# Substitutions in an antibody Fv against a Priestia DUF2513 domain-containing protein

Target, the DUF2513 domain-containing protein from Priestia: MERNMDLIREILIYVKDEADDLHAFTIDMEEYEENSIEYNTRLLGKEGYLEGRFNGDRCTVHALTWKGHDFLDNAMNNNIWNKTKQIVKEKGGSVSFAILTDLVKQVALSHFNIK

Starting Fv, numbered sequentially along each chain: VH: QVQLVQSGAEVKKPGSSVKVSCKASGGKFAEEHLGWVRQAPGQGLEWVGSVYPPKDKTNYARKFQGRVTITADKSSNIAYMELTSLRFEDTAVYYCARIAIFVTDDRPDFSFSAMDVWGQGTTVTVSS VL: QSALTQPPSASGSPGQSVTISCTGTYNDNEDYDGVSWYQQHAGKVPKLMIFEDSKRPSGVPDRFSGSKSGNTASLTVSGLQAEDEADYYCSSYDTDLREYVFGGGTKLTVL

Modelled complex:
């Protein structure tokens, strides 16, 4: 399975919305295949965006990390997100998570006219 | 010490609804998970659902999805469980319980939870 | 609640030890909340005896002990006393269903 930028954002939103300050949970989205959800969740966990367990057959998550919150605060703005996706598409359609994180931040700074 | 006091026994007809209350005292009810567990006569314990007032989050057992509503009034420290479209098999004692977070040493990744304080129970009888 | 299996009954004489099992048919308990045990005397409310597989809340005698190995949790009551006669339920949190699951209960009789 491949990275899916929109699914990555949807997973982070899902976890933010479903977290209850106590329980771990699995991610279930009817719009996406389970294998794609698991693959992208595991990547987000390994990159430090999610708190949970990512080494088993099924990922369980209980929270966003600080890094996950910072990323999502910018990525939830559709103007910022759509611009970020456009830049990634123009640059060959794929970037690393480190570059994606920096790019979302740079687009957000430009959007708010901050240097 | 936290105490949970529930409303009194109810007798209801099939097809009607019941709303059971659970009032907390001696603690910060608005900052804790509160669960509902029922027990039919001669049977075991069965999960109904929960509320987490700080985030206004609820979770309902799939068996009760669409028939149960759990709410909390943060200012009064009262939680409510309403069960609709009552059936004879809904006859049970309904408990509210605090779901406590247990923090231990460096078992690091997750808090553990259990129901450490229970209300006295509310008997709901569904009878024609 | 069909996911946690307990024997329906157990018995022992005063002073003996009895072990009650709780076996999951799915969910690796290592990836979820630990197993809890509740005691319920006839006509009374449940009381938490064990949390996190083996921990005792304050006020629970140390003759109640819990353990977990693989897919099976165990509650051991040593030095049986007449007051230990009660129903015992195991419980855990299912991260897929987002529900607490209870075993069917074990009636402990002190002979």
């Amino acid at each position: 399975m491949e990275r899916n930028m929109d699914l990555i954002r949807e997973i982070l939103i899902y976890v933010k919305d479903e977290a209850d300050d106590l329980h771990a949970f699995t991610i279930d989205m009817e719009e996406y295949e389970e294998n794609s959800i698991e693959y992208n969740t595991r990547l987000l966990g390994k990159e430090g965006y999610l708190e949970g367990r990512f080494n088993g057959d099924r990922c369980t998550v209980h929270a966003l990390t600080w890094k996950g919150h910072d990323f999502l605060d910018n990525a939830m703005n559709n103007n910022i997100w759509n611009k970020t996706k456009q830049i990634v598409k123009e640059k060959g359609g794929s970037v690393s998570f480190a570059i994606l994180t920096d790019l979302v931040k740079q687009v957000a700074l430009s959007h708010f006219n901050i240097k | 010490q936290v105490q949970l006091v529930q409303s009194g026994a109810e007798v209801k007809k099939p097809g009607s609804s019941v709303k059971v209350s659970c009032k907390a005292s001696g603690g910060k009810f608005a900052e804790e998970h509160l669960g509902w567990v029922r027990q039919a006569p001669g049977q075991g314990l069965e999960w109904v659902g929960s509320v987490y007032p700080p985030k206004d989050k609820t979770n309902y057992a799939r068996k009760f999805q669409g028939r149960v509503t759990i709410t909390a009034d943060k200012s009064s420290n009262i939680a409510y469980m309403e069960l609709t479209s009552l059936r004879f098999e809904d006859t049970a004692v309904y408990y509210c319980a605090r779901i406590a977070i247990f923090v231990t040493d460096d078992r690091p990744d997750f808090s553990f939870s259990a129901m450490d304080v229970w209300g006295q129970g509310t008997t709901v009888t569904v009878s024609s | 609640q069909s996911a946690l299996t307990q024997p329906p009954s157990a018995s022992g004489s005063p002073g003996q030890s009895v072990t009650i099992s709780c076996t999951g048919t799915y969910n690796d308990n290592e990836d979820y909340d630990g197993v809890s045990w509740y005691q319920q005397h006839a006509g009374k409310v449940p009381k938490l005896m064990i949390f996190e597989d083996s921990k005792r809340p304050s006020g629970v005698p140390d003759r109640f002990s819990g353990s977990k190995s693989g897919n099976t949790a165990s509650l051991t009551v040593s030095g049986l006393q007449a007051e230990d006669e009660a129903d015992y339920y195991c419980s855990s949190y299912d991260t897929d269903l987002r529900e607490y699951v209870f075993g069917g209960g074990t009636k402990l009789t002190v002979l």

All structures and effects on binding were computational predictions, not measurements.

## Trial 1: VH I101V + D109E, VL T95D + Y100I

This variant behaved as a severely compromised binder in the prediction, and the starting design remained the parent. In the parent's CDR-L3, VL T95 packed against target A24, F25 and T60 and made a backbone hydrogen bond with T26, while VL Y100 packed against and hydrogen-bonded to target H23. In CDR-H3, VH I101 lay against target L22 and VH D109 grazed target H62. The variant could not be placed reliably. A charge at VL 95 or the missing hydroxyl at VL 100 could have been responsible.

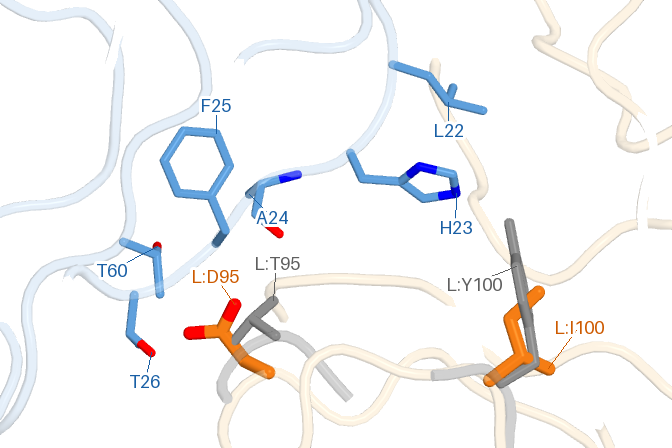
VL T95D + Y100I, overlaid on the parent's pose near target L22 to T26 and T60, with old side chains gray, new ones orange and target residues blue. In every panel, a dashed line is a polar contact in that particular model; a bond that most other predictions lack is treated as absent in the text.

## Trial 2: VH I99E + F110P

Weaker binding was computed for this CDR-H3 pair, which was dropped. VH I99 had grazed target L22, whereas the glutamate hydrogen-bonded to target H23. Proline at VH 110 gave up the phenylalanine's packing on target G52 and H62, and the salt bridge from VL D96 to target R58 disappeared. Placing a carboxylate beside a leucine may have cost more than the new hydrogen bond returned.

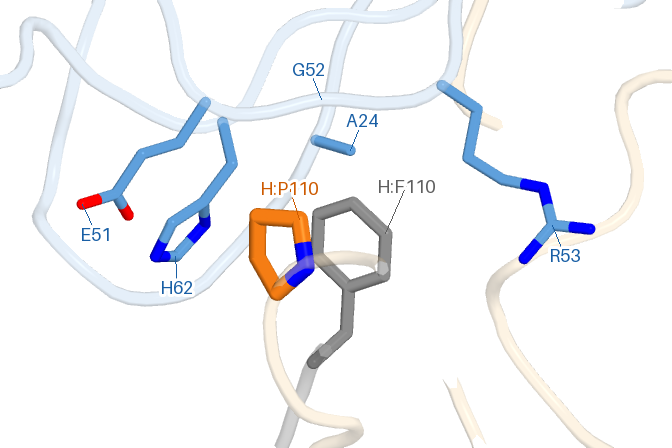
VH F110P near target G52, R53 and H62.

## Trial 3: VH F110P, VL D96S

Introducing these substitutions gave no appreciable shift in predicted binding, and the parent was kept. VH P110 packed against target H62. VL D96 had hydrogen-bonded to target T26 and paired with R58, but the serine only brushed T26. That salt bridge thus seemed dispensable, and the tolerance of proline here pointed to VH I99E as the likelier liability in trial 2.

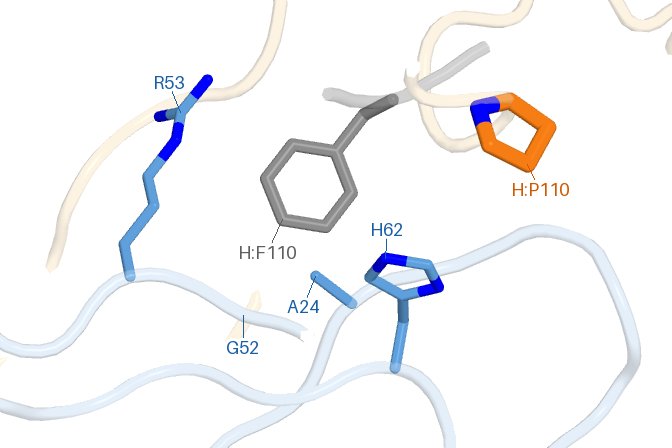
VH F110P beside target A24, G52, R53 and H62.

## Trial 4: VH F110L + S111H, VL E30K + R98G

These substitutions sharply lowered predicted affinity and were discarded. VL R98 had formed a salt bridge with target E18, hydrogen-bonded to Y14 and the T26 backbone, and packed on F25. Glycine could do none of this, and no dependable pose emerged. The lost arginine was a plausible cause, although VL E30K also put a positive charge near target R53, and both VH changes altered CDR-H3 near the interface.

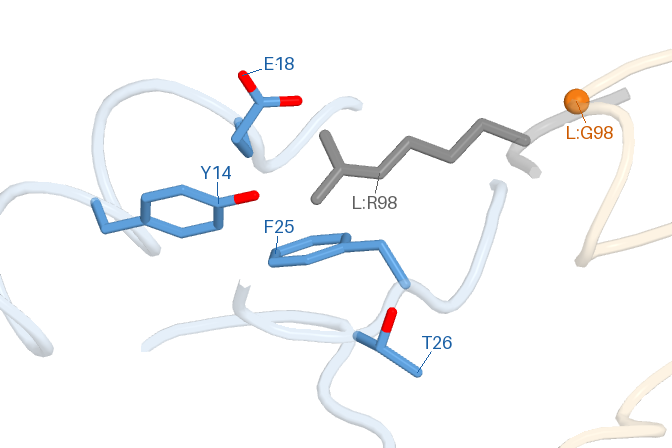
VL R98G with target Y14, E18, F25 and T26.

## Trial 5: VL D33P + Y100F

Predicted affinity showed a steep decline from the parent, which was retained. The variant's placement was uncertain. Phenylalanine kept the ring of VL Y100 but lacked the hydroxyl for hydrogen bonding to target H23. Proline at VL 33, a position that only skimmed H23, may equally have distorted CDR-L1.

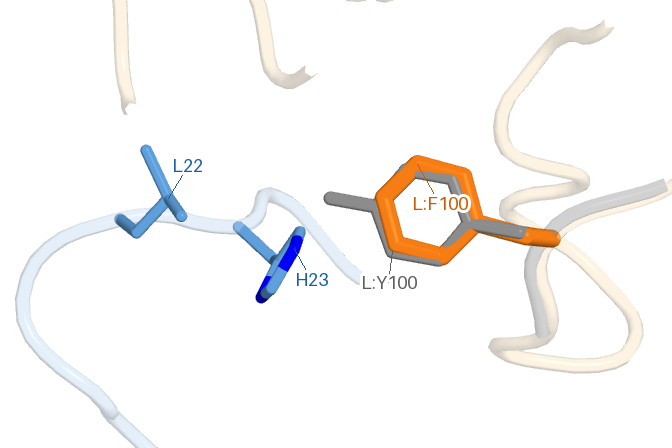
VL Y100F, overlaid on the parent's pose near target L22 and H23.

## Trial 6: VH K28N + P54K + F110P + F112Y

This variant behaved as an improved binder in the prediction and became the parent. In CDR-H2, VH P54 had made no lasting contact, whereas the lysine formed a salt bridge with target D21. Added positive charge plausibly suited this acidic loop, although it was not tested alone. VH 28 and 112 had no stable contact before or after, VH 110 lost its packing, and VH R107 came close to the like-charged target R53.

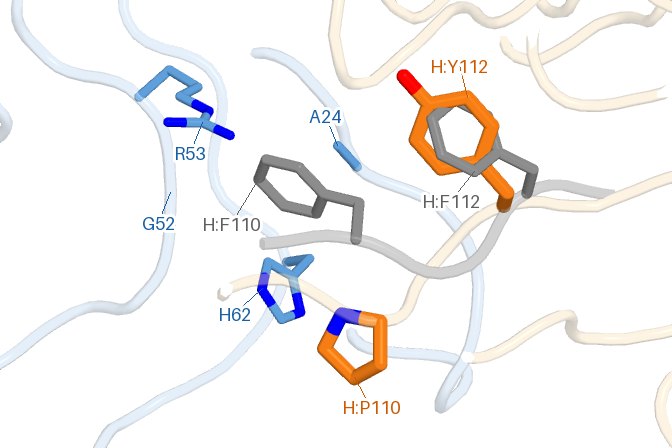
VH F110P + F112Y near target G52, R53 and H62.

## Trial 7: VL N29D + Y32F

Essentially unaltered binding was computed for this CDR-L1 pair, which was not adopted. In the new parent, VL Y32 packed against target A24, G52, R53, T60 and H62 and hydrogen-bonded to the G52 and R53 backbone. Phenylalanine kept only the packing on A24 and R53, and VL 29 lost its slight contact with target R53 and R58. New packing by VH K57 and P110, and the separation of VH R107 from target R53, may have compensated.

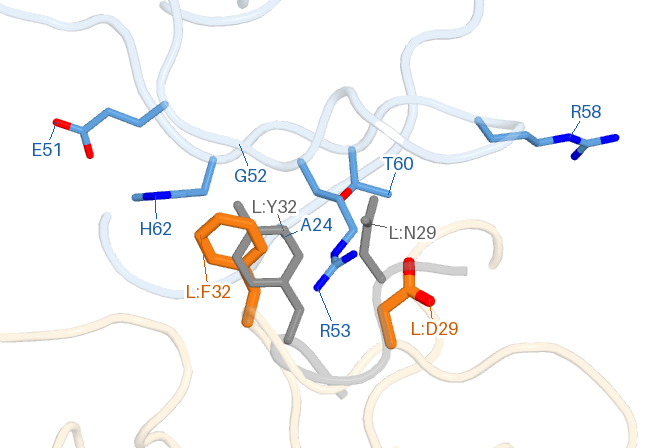
VL N29D + Y32F near target A24, R53, R58, T60 and H62.

## Trial 8: VH S111G, VL Y32L

Introducing this pair produced no real shift in predicted binding, so the parent stood. VL L32 kept none of the tyrosine's contacts, and VH G111 lost the serine's light touch on target L22 and H62, while VH P110 gained packing on H62. Despite its broad footprint, VL Y32 apparently contributed little that could not be replaced.

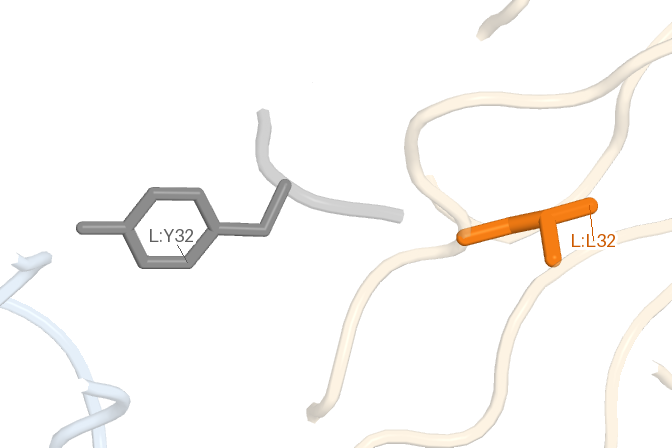
VL Y32L, with the parent overlaid on the new pose and no target residue near enough to be drawn.

## Trial 9: VH H33R, VL D28G

This pair greatly lowered predicted affinity and was rejected. VH H33, in CDR-H1, had packed against target D20 and L22 and hydrogen-bonded to the D20 backbone, whereas VL D28 had no consistent contact. The variant had no reliable pose. Although arginine complemented the acidic loop in charge, it probably could not reproduce the fit of the compact imidazole.

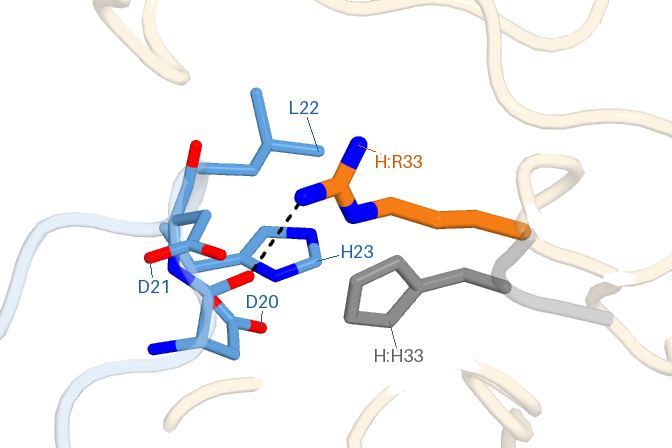
VH H33R with target D20, D21, L22 and H23.

## Trial 10: VH H33Y, VL Y32Q + Y93L + T95M

Predicted affinity fell far below that of the parent, which was kept. No binding mode was defined with confidence. Besides replacing VL Y32, the variant enlarged VH 33 against target D20 and L22, removed the VL Y93 ring from target H23, and lengthened VL 95 against target A24 and F25. Crowding along this loop was a possible explanation.

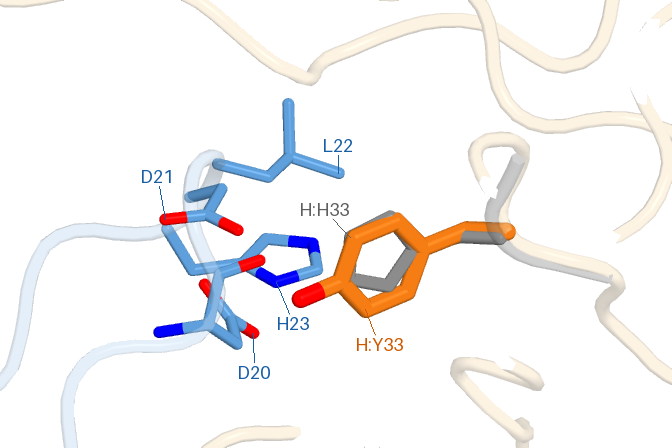
VH H33Y, overlaid on the parent's pose near target D20 to H23.

## Trial 11: VH I99M + S113F, VL Y32T

This variant behaved as a much poorer binder in the prediction and was dropped. VH M99 and F113 still packed against target L22, with the phenylalanine also reaching H23, but the backbone hydrogen bond between VL T95 and target T26 was lost. VL T32 left the interface, as leucine had without penalty in trial 8. This suggested that the extra bulk around target L22 was the problem.

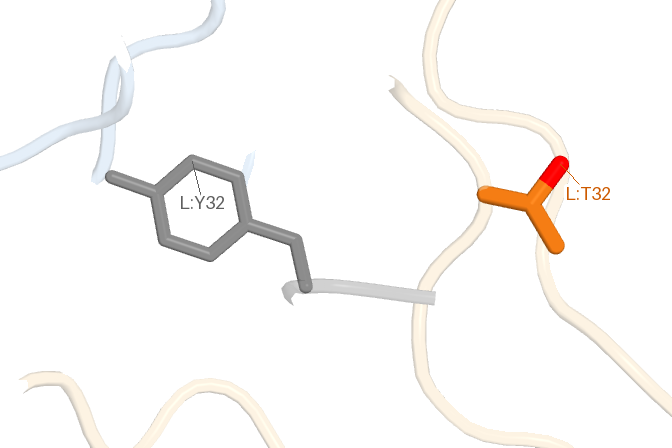
VL Y32T, with the parent overlaid on the new pose and no target residue within drawing range.

## Trial 12: VH S113P, VL D28N + D96S

Tighter binding was computed for this combination, which became the parent. VH P113 packed against target L22 as the serine had, and VL 28 made no steady contact in either form. VL S96 kept the hydrogen bond to target T26 without the R58 salt bridge, and VH D109 gained packing on target R53. The contacts did not clearly explain the gain, although a small, rigid proline may have steadied CDR-H3.

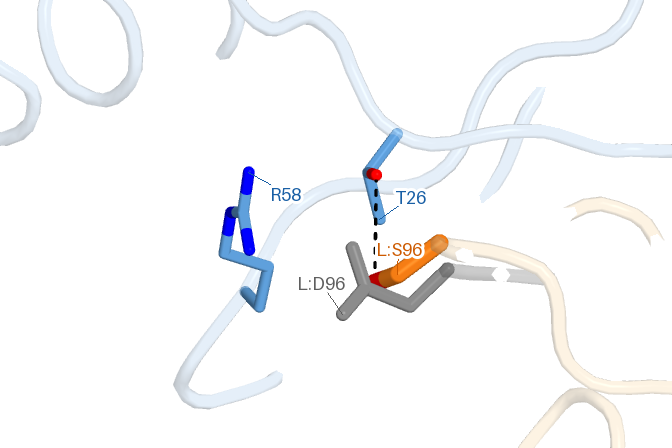
VL D96S with target T26 and R58.

## Trial 13: VH H33I + I99M, VL D31W + Y32Q

Introducing these substitutions brought a large decline in predicted binding, and none was kept. The variant could not be positioned with confidence. Isoleucine could not supply the hydrogen bond from VH H33 to the target D20 backbone, again implicating that histidine. However, VH I99 against target L22, VL Y32 against target R53 and the non-contacting VL D31 had changed as well.

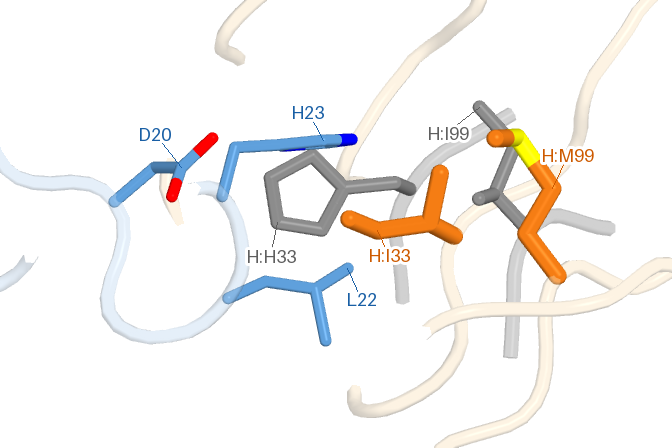
VH H33I + I99M with target D20, L22 and H23.

## Trial 14: VH F102I, VL N29E

This pair raised predicted affinity and was carried forward as the parent. VH 102 had no persistent contact before or after. VL N29 had grazed target R58, while the glutamate sat near target D57, a like-charge pairing unlikely to help. The gain may instead have come from rearrangement around target R53, which exchanged its contacts with VH D109 and VL Y32 for a hydrogen bond with VH Y112 and a salt bridge with VL D33.

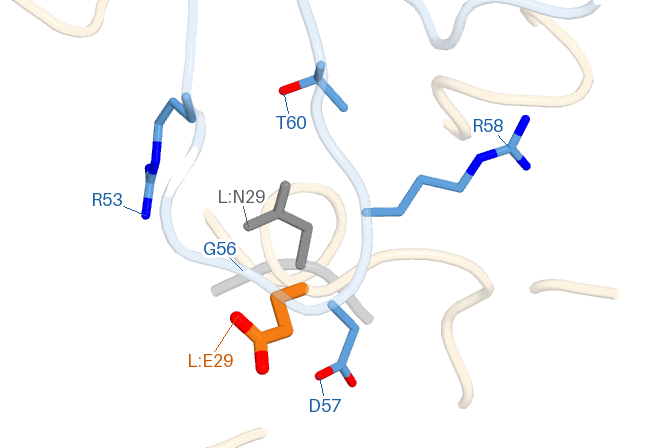
VL N29E near target R53, D57, R58 and T60.

## Trial 15: VL N28T + Y93N + R98M + Y100T

Predicted affinity declined markedly from the parent, which stayed in place. VL M98 packed against target A19, D20 and F25 but lacked the arginine's bonds to Y14 and E18. VL N93 and T100 still engaged target H23, with N93 also bonding to the A24 backbone, while VL T28 lost marginal contacts. The pose shifted, moving VH H33 from target D20 to D21. The new contacts evidently did not make up for the original arrangement.

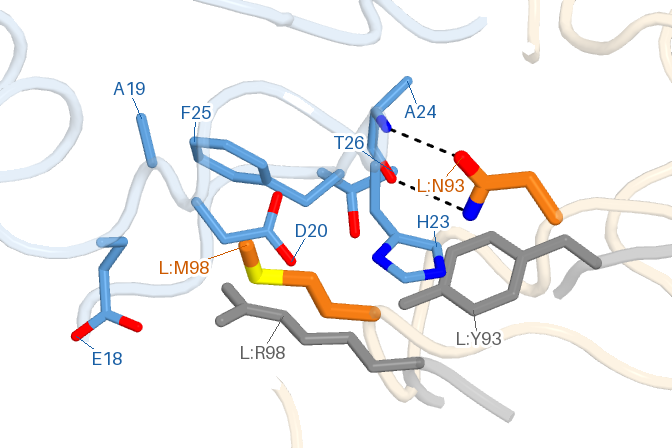
VL Y93N + R98M with target E18, A19, D20 and H23 to T26.

## Trial 16: VH Y52F, VL Y93T + R98D

This variant behaved as a heavily compromised binder in the prediction and was discarded. It yielded no trustworthy pose. VH Y52F removed the hydroxyl that had bonded to target D21, VL Y93T removed the ring against target H23, and VL R98D set a negative charge opposite target E18. Any of these could have contributed.

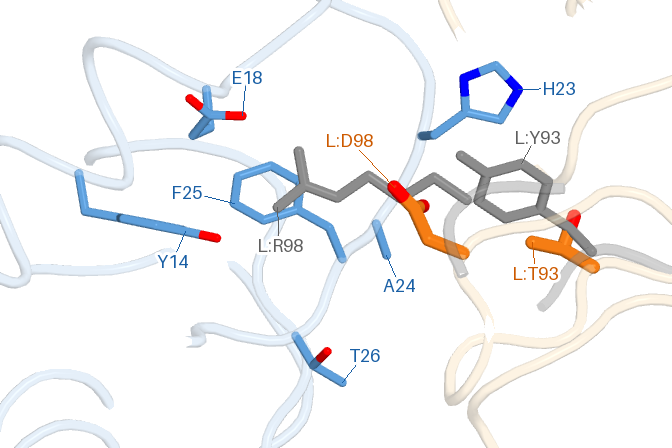
VL Y93T + R98D, overlaid on the parent's pose near target Y14, E18, H23 and F25.

## Trial 17: VL E29T + R98Q

Much weaker binding was computed for this pair, and the parent was retained. VL T29 removed the like-charge approach to target D57. VL Q98 kept the packing on target F25 but lost the Y14 hydrogen bond and E18 salt bridge, and VL S96 no longer hydrogen-bonded to target T26. As with the other replacements at VL 98, loss of the guanidinium group was a likely cause.

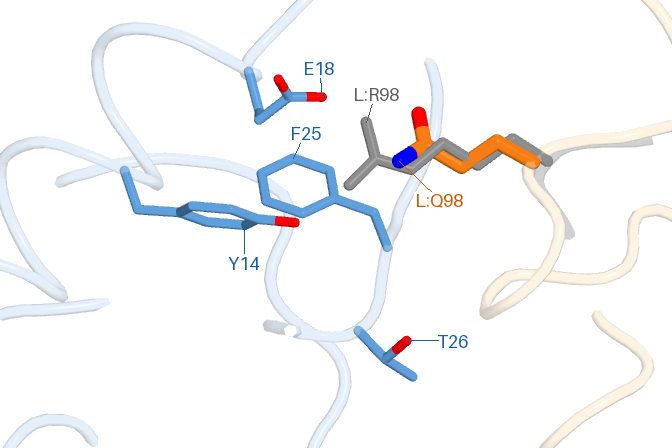
VL R98Q with target Y14, E18, F25 and T26.

## Final design

The best design came from trial 14 and was predicted to bind far better than the starting Fv, with a confidently modelled interface. It carried VH K28N + P54K + F102I + F110P + F112Y + S113P and VL D28N + N29E + D96S.

Final Fv: VH: QVQLVQSGAEVKKPGSSVKVSCKASGGNFAEEHLGWVRQAPGQGLEWVGSVYPKKDKTNYARKFQGRVTITADKSSNIAYMELTSLRFEDTAVYYCARIAIIVTDDRPDPSYPAMDVWGQGTTVTVSS VL: QSALTQPPSASGSPGQSVTISCTGTYNNEEDYDGVSWYQQHAGKVPKLMIFEDSKRPSGVPDRFSGSKSGNTASLTVSGLQAEDEADYYCSSYDTSLREYVFGGGTKLTVL

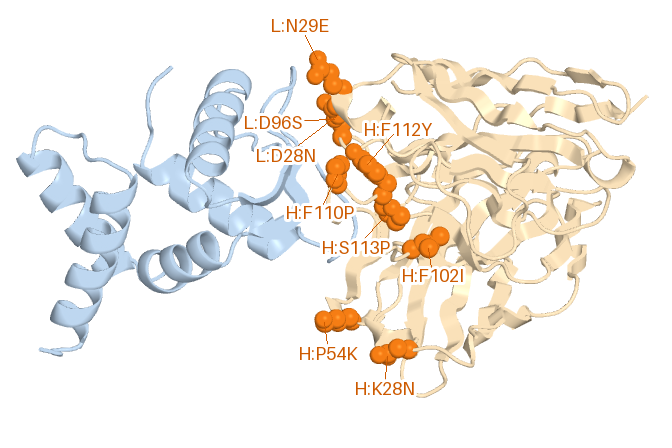
The final complex, with the target pale blue, the binder pale orange and side chains differing from the start as orange spheres.

## What the predictions favored

Substitutions were always made in groups, so preferences at single positions were inferred. The interface centered on the target loop from A19 to T26 and the adjacent helical residues Y14, D17 and E18. Its acidic part favored hydrogen-bond donors and positive charge: VH H33 at the D20 backbone, VH Y52 and K55 at D21, VH K57 at the D17 backbone, and VL R98 at Y14 and E18. Every variant replacing VH H33 or VL R98 fared far worse. VH K54 arrived with an improvement, but its salt bridge was not seen in the final model.

Target L22 favored compact nonpolar partners at VH I99, I101 and P113. Target H23 was best served by the tyrosines VL Y93 and Y100, and target A24 to T26 by the small VL T95, with serine sufficient at VL 96. Target R53 accepted varying partners, finally VH Y112 and VL E30 and D33, while VH F110, VL Y32 and the salt bridge to target R58 appeared dispensable.

The predictions argued against charge or aromatic bulk added beside target L22, a larger or charged residue at VL 95, loss of the tyrosines at target H23, and a neutral or acidic residue facing target E18 from VL 98.